# Side-chain swaps in an antibody Fv against a Roadblock/LAMTOR2 domain protein

The target was a Roadblock/LAMTOR2 domain-containing protein from Fibrobacterota, and the sequence used may represent one domain of it. The site combined a helical face, bearing acidic, basic and leucine side chains, with a neighboring patch of β-strands.

Target sequence: MRDLLEKALNKGLGVSFTTEGGFAVIRITKGTEVVASCSLGSADFRTSVEDSLQSLLLDLERKGL

Starting Fv: VH: QVQLKESGPGLVAPSQSLSITCTVSGFLLTLDGISWIRQPPGKGLEWLGVIYQFGDTDYNSAFLSRLSISKDNSKSQVFLKMNSLQTDDTAIYYCVRTRSPSQKVWGAGTTVTVSS VL: DVLMTQTPLSLPVSLGDQASISCRSSQSLLNIFGYDSLEWYLQKPGQSPQLLIYKASRRFSGVPDRFSGSGSGTDFTLKINRVEAEDLGLYYCFQDLHTPATFGGGTKLEIK

No experiments were used; all structures and binding effects were computational predictions. HC and LC mark the binder's heavy and light chains, each numbered sequentially. Each round was built on, and compared with, the best design so far, called the parent sequence.

## Round 1: HC L31->S / LC F33->S / LC T99->E

HC L31, in CDR-H1, lay against target V25. LC F33, in CDR-L1, nestled among target L4, K7, Q54, L57 and L58, while LC T99, in CDR-L3, grazed target R62. Where these swaps were made, predicted affinity slipped, and they were discarded. No reliable complex emerged. Losing two hydrophobic side chains was a plausible cause, although their effects could not be separated.

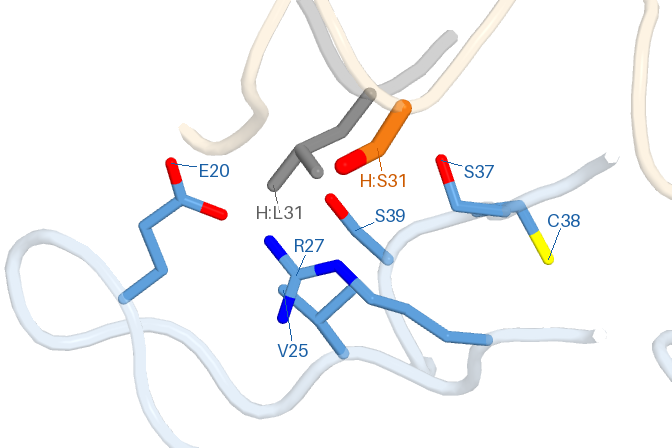
HC L31->S near target V25, S37 and C38, with the old side chain gray, the new one orange and target residues blue. Dashes in these pictures mark polar contacts in a single prediction; the description keeps to bonds found in a majority of the models.

## Round 2: HC D56->R / HC S100->F / LC Y54->N

HC D56, in CDR-H2, formed a salt bridge with target K63. HC S100, in CDR-H3, rested on target D51, which the framework residue LC Y54 brushed. This variant was dropped, being predicted to bind worse. Its placement on the target was uncertain. Arginine could have repelled K63, and phenylalanine could have crowded a polar surface.

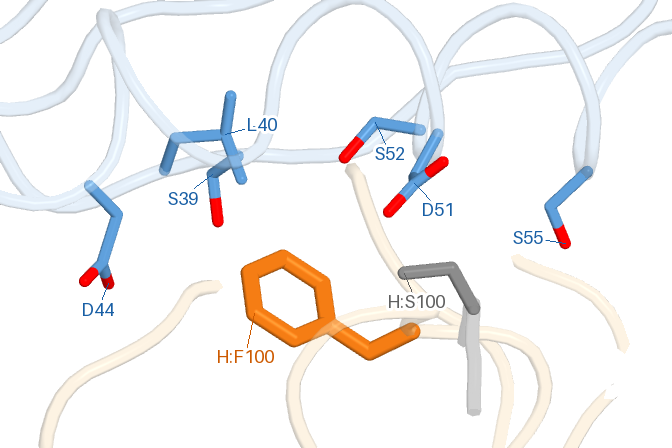
HC S100->F near target D51, S52 and S55.

## Round 3: HC G26->L / HC L28->E / LC Y54->W

In CDR-H1, HC G26 skimmed target F23 and HC L28 leaned on it, while LC Y54 lightly met target D51. With these swaps, the modelled grip was about the same, and the parent sequence stayed. The glutamate left F23, the new leucine only grazed it, and the tryptophan settled against D51. HC L31 gained a backbone hydrogen bond with target C38, while HC S102 lost its bond to D51. Gains and losses may have cancelled.

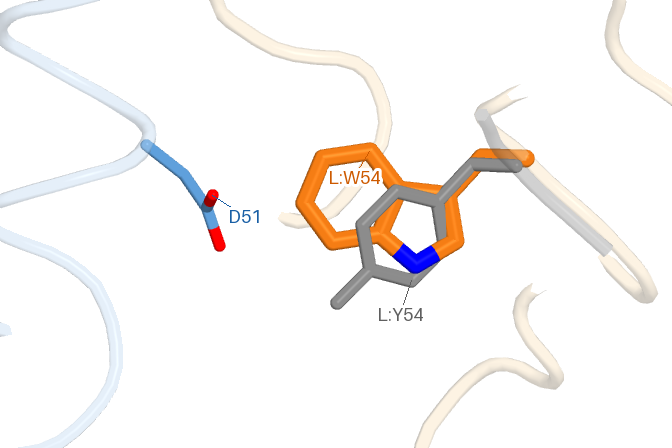
LC Y54->W beside target D51.

## Round 4: HC D32->N

HC D32, in CDR-H1, hydrogen-bonded to target S39. The swap was computed to be neutral for binding and was not adopted. Asparagine kept the bond, suggesting that this serine needed a polar partner but not a charged one.

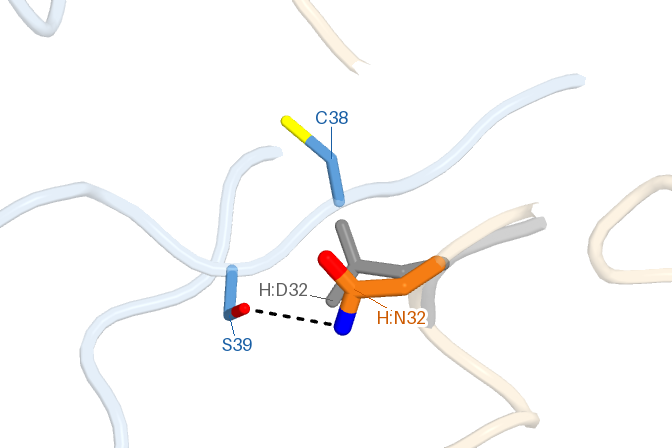
HC D32->N beside target C38 and S39.

## Round 5: HC L28->M

HC L28 lay against the ring of target F23. Where methionine replaced it, predicted affinity was preserved, leaving the parent sequence in place. Methionine found no lasting contact, HC L31 gained a backbone bond to target S37, and HC S102 lost its bond to target D51. The F23 contact appeared dispensable.

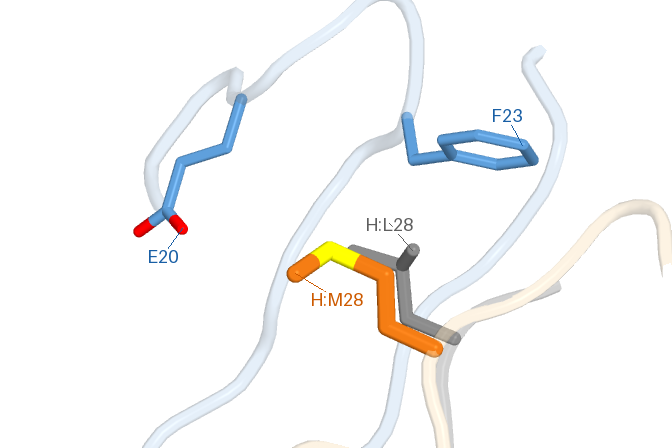
HC L28->M near target E20 and F23.

## Round 6: HC S102->K / LC Y35->R / LC T99->D

HC S102, in CDR-H3, hydrogen-bonded to target D51. LC Y35, in CDR-L1, rested on target Q54, and LC T99 grazed target R62. The variant was expected to bind worse and was dropped. The lysine formed a salt bridge with D51 and the aspartate formed one with R62, but the arginine did not hold Q54. In CDR-L2, LC K55 lost its hydrogen bond to Q54 and LC R58 its salt bridge to D51. The added positive charges may have competed with those already there.

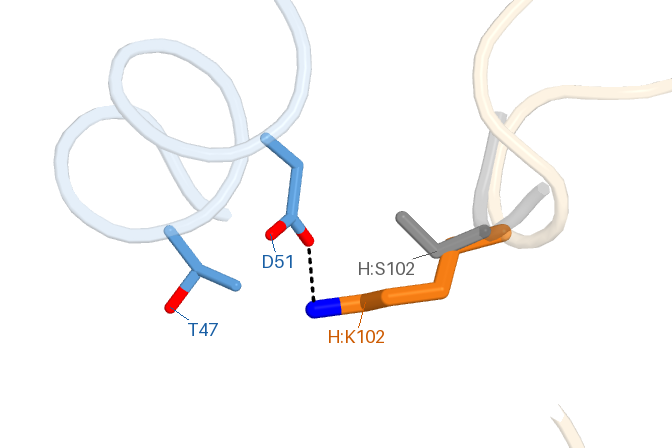
HC S102->K near target T47 and D51.

## Round 7: LC Y54->P

LC Y54 made only glancing contact with target D51. With proline, the binder was predicted to grip about as well, so the parent sequence was unchanged. Proline had no persistent target contact, and HC L31 gained a backbone bond with target C38. The aromatic ring seemed to contribute little in this background.

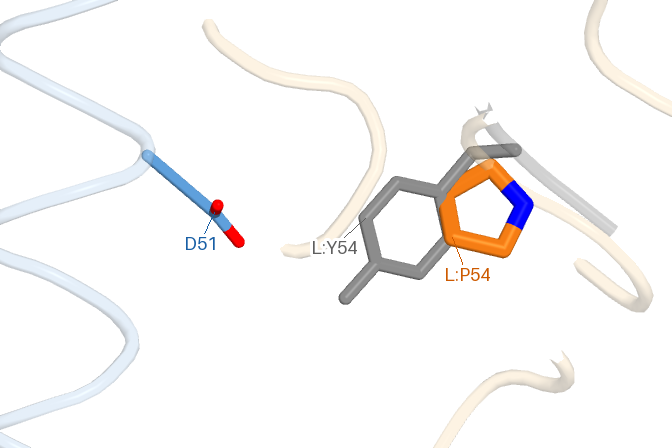
LC Y54->P near target D51.

## Round 8: HC F27->V / HC Q53->W / LC L97->E

HC F27, in CDR-H1, brushed target F23 and S39. HC Q53, in CDR-H2, hydrogen-bonded to the backbone of target S37, and LC L97, in CDR-L3, skimmed target L58 and R62. The combination was modelled as destabilizing for binding and was set aside. No dependable binding geometry was found. Tryptophan may have been too bulky for the strand edge, but either other swap could have been responsible.

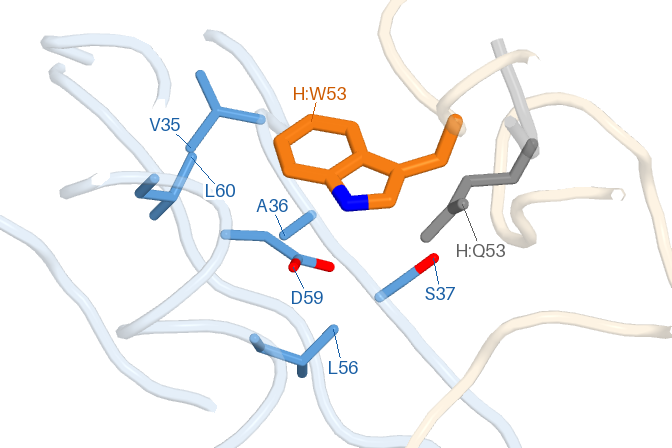
HC Q53->W near target A36, S37, L56 and D59.

## Round 9: HC L31->Y / HC D32->I / LC F33->N

HC L31 contacted target V25, HC D32 bonded to target S39, and LC F33 covered the patch around target L57 and L58. Where all three were replaced, predicted affinity fell, and the parent sequence was retained. The complex could not be modelled with confidence. Isoleucine offered no side-chain hydrogen bond, asparagine little nonpolar surface and tyrosine extra bulk, so any of them might have hurt.

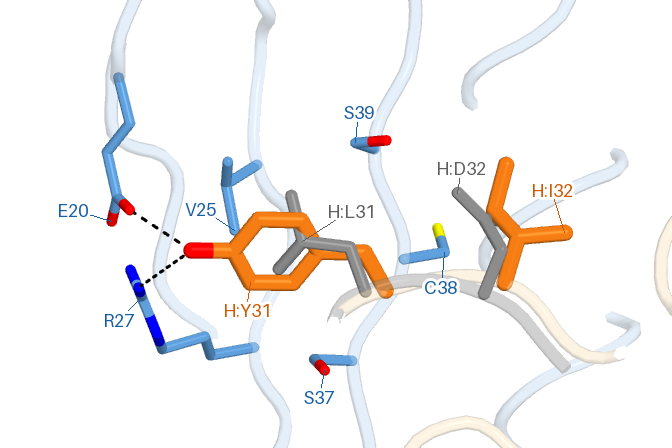
HC L31->Y / HC D32->I near target V25, S37, C38 and S39.

## Round 10: HC G26->Y

HC G26 sat at the fringe of target F23. The variant brought no predicted gain or loss and was not kept. Tyrosine also only grazed F23, suggesting that this peripheral position had room for bulk but little use for it.

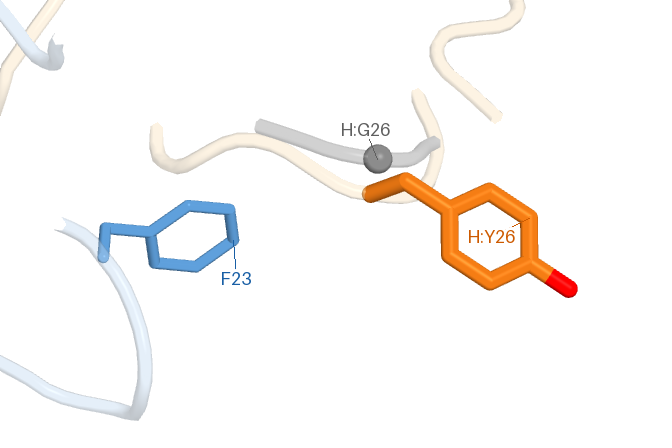
HC G26->Y near target F23.

## Round 11: HC L31->V

HC L31 rested on target V25. With valine, the binder was predicted to grip better, and this design became the parent sequence. Valine touched target V25, S37 and C38, and its backbone hydrogen-bonded to S37. HC D32 now lay against target C38 and S39 and bonded to the S39 backbone. HC R99 lost its own bond to that backbone, and HC L28 left target F23. The shorter, still hydrophobic side chain probably let CDR-H1 sit closer to the strand.

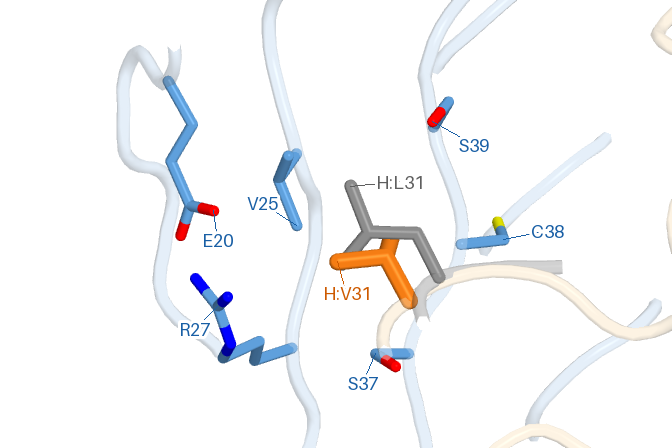
HC L31->V beside target V25, S37 and C38.

## Round 12: HC R99->H / LC S37->W / LC T99->L

In the new parent sequence, HC R99 of CDR-H3 lay against target C38, L56 and D59, forming a salt bridge with D59. LC S37, in CDR-L1, grazed target L58, and LC T99 had no stable contact. The set was computed to stabilize binding, and all three swaps were carried forward. Histidine kept C38, hydrogen-bonded to D59 and made a backbone bond to target S55. Tryptophan covered target Q54, S55 and L58, the new leucine met target R62, and LC L97 closed onto L58. Fuller burial of the helix was a likely explanation, though no swap was tested alone.

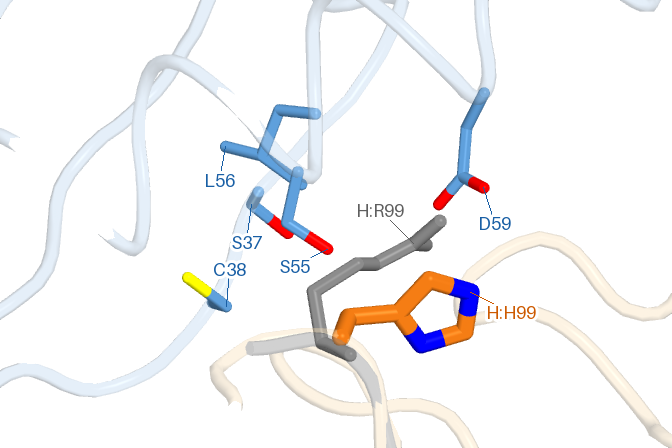
HC R99->H near target C38, S55, L56 and D59.

## Round 13: HC Q103->D

HC Q103, in CDR-H3, rested on target L40. Where aspartate was introduced, predicted affinity held steady, and the parent sequence stood. Contact moved to target G41, apparently an even exchange along the same loop.

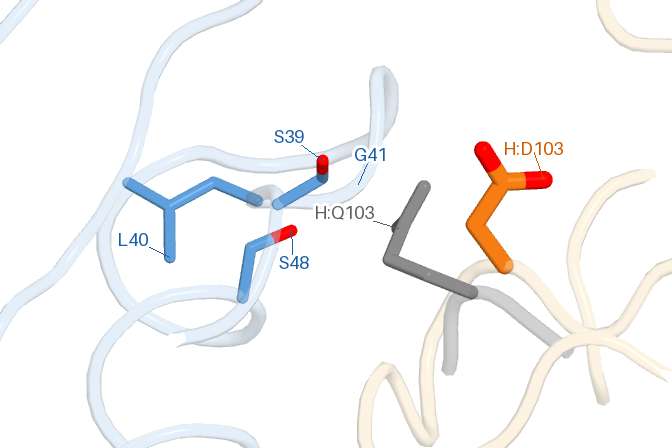
HC Q103->D near target L40 and G41.

## Round 14: HC G26->L / HC P101->F / LC L97->W

HC G26 brushed target F23, and HC P101, in CDR-H3, brushed target D51 and S55. LC L97 lay on target L58, with its backbone bonded to target R62. This variant was dropped for weaker predicted binding. The new leucine engaged F23 and HC V31 pressed on target S37, but the phenylalanine found no regular partner. Tryptophan kept L58 without the R62 bond, and LC F33 lost target Q54. The larger rings, or the loss of proline's rigidity, may have disturbed the fit.

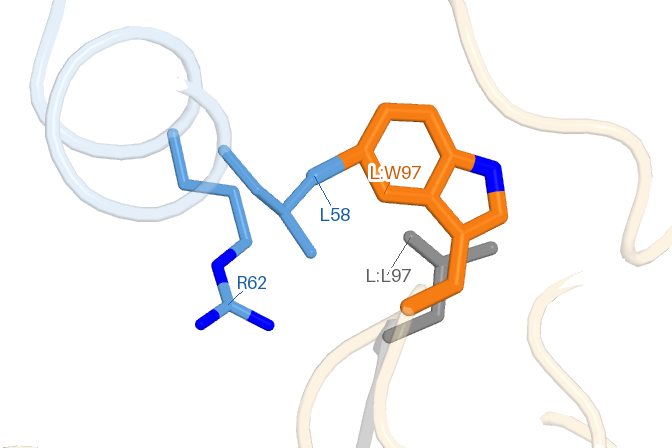
LC L97->W beside target L58 and R62.

## Round 15: HC H99->V

HC H99 touched target C38 and hydrogen-bonded to target S55 and D59. With valine, the computed grip was about the same, and histidine stayed. Valine kept only C38, and LC W37 lost contact with S55. Histidine's hydrogen bonds therefore seemed to add little net benefit.

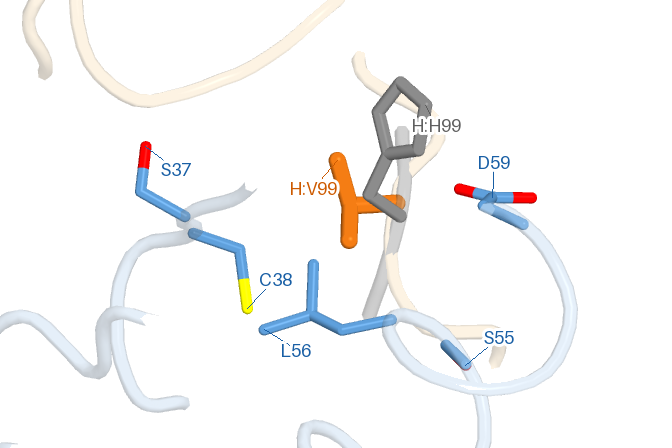
HC H99->V near target C38, S55 and D59.

## Round 16: HC Q103->S

HC Q103 leaned on target L40. The swap was predicted to be neutral for binding and was not taken up. Serine only skimmed target S39, L40 and G41, and HC H99 lost its backbone bond to target S55. As with aspartate, a long side chain appeared unnecessary here.

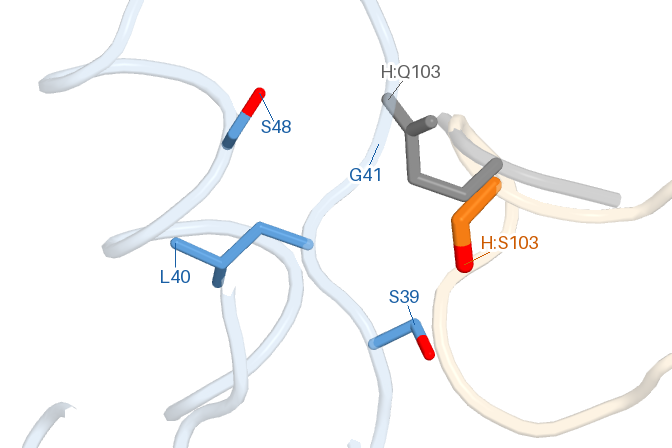
HC Q103->S near target S39, L40 and G41.

## Round 17: HC L28->E

In this parent sequence, HC L28 again lay against target F23. Where glutamate replaced it, expected affinity was maintained, and the parent sequence remained. Glutamate made no sustained contact, further suggesting that F23 contributed little.

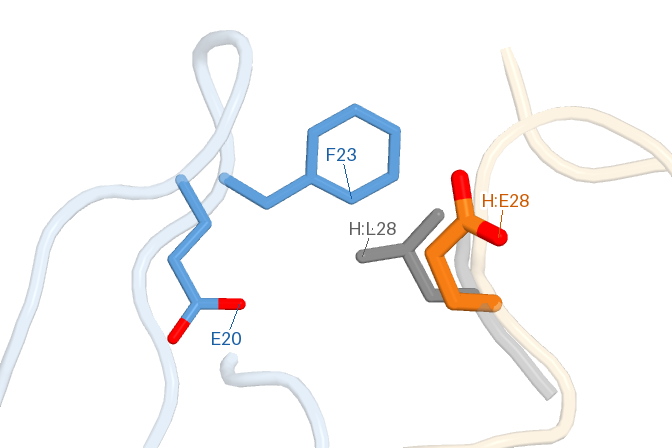
HC L28->E near target E20 and F23.

## Round 18: HC Q53->E

HC Q53 rested on target S37 and hydrogen-bonded to its backbone. The variant was kept, as it was predicted to bind better. Glutamate retained both interactions and added contact with target A36, while HC Q103 lost target L40. A carboxylate can accept a strong hydrogen bond from a backbone amide, but these small contact changes did not clearly explain the gain.

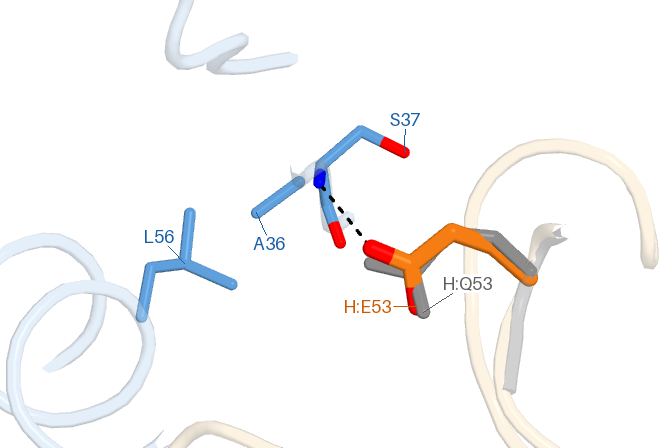
HC Q53->E beside target A36, S37 and L56.

## Final design

The best design carried HC L31->V / HC Q53->E / HC R99->H / LC S37->W / LC T99->L. It was predicted to bind far better than the starting Fv, with a confidently modelled interface.

Final Fv: VH: QVQLKESGPGLVAPSQSLSITCTVSGFLLTVDGISWIRQPPGKGLEWLGVIYEFGDTDYNSAFLSRLSISKDNSKSQVFLKMNSLQTDDTAIYYCVRTHSPSQKVWGAGTTVTVSS VL: DVLMTQTPLSLPVSLGDQASISCRSSQSLLNIFGYDWLEWYLQKPGQSPQLLIYKASRRFSGVPDRFSGSGSGTDFTLKINRVEAEDLGLYYCFQDLHLPATFGGGTKLEIK

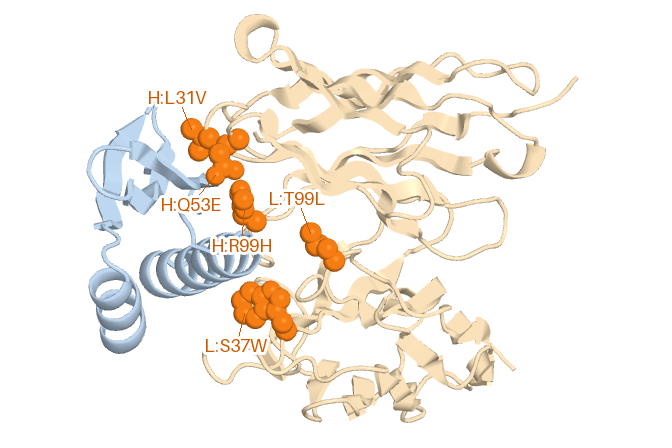
The final complex, with the target pale blue, the binder pale orange and side chains that differ from the start as orange spheres.

## What the predictions favored

Along the target strand from V34 to S39, the predictions favored a close fit with backbone hydrogen bonds: compact, hydrophobic valine at HC 31, aspartate or asparagine at HC 32, and glutamate at HC 53. HC F54 covered target V34 to A36, and either histidine or valine at HC 99 served against target C38.

On the helix, they favored aromatic and aliphatic cover around target L58 and R62, supplied by LC F33, W37, L97 and L99. Polar contacts flanked this patch: LC K55, LC R58 and HC S102 met target D51, and HC D56 paired with target K63. Many of these residues were never varied alone, so their individual importance remained uncertain.

HC 26, HC 28, HC 103 and LC 54 tolerated single swaps without predicted benefit. The predictions disfavored combinations that made LC F33 small and polar, reversed the charge of HC D56, added positive charge around target D51 and Q54, or placed large rings at HC 31, 53, 100 or 101 or at LC 97.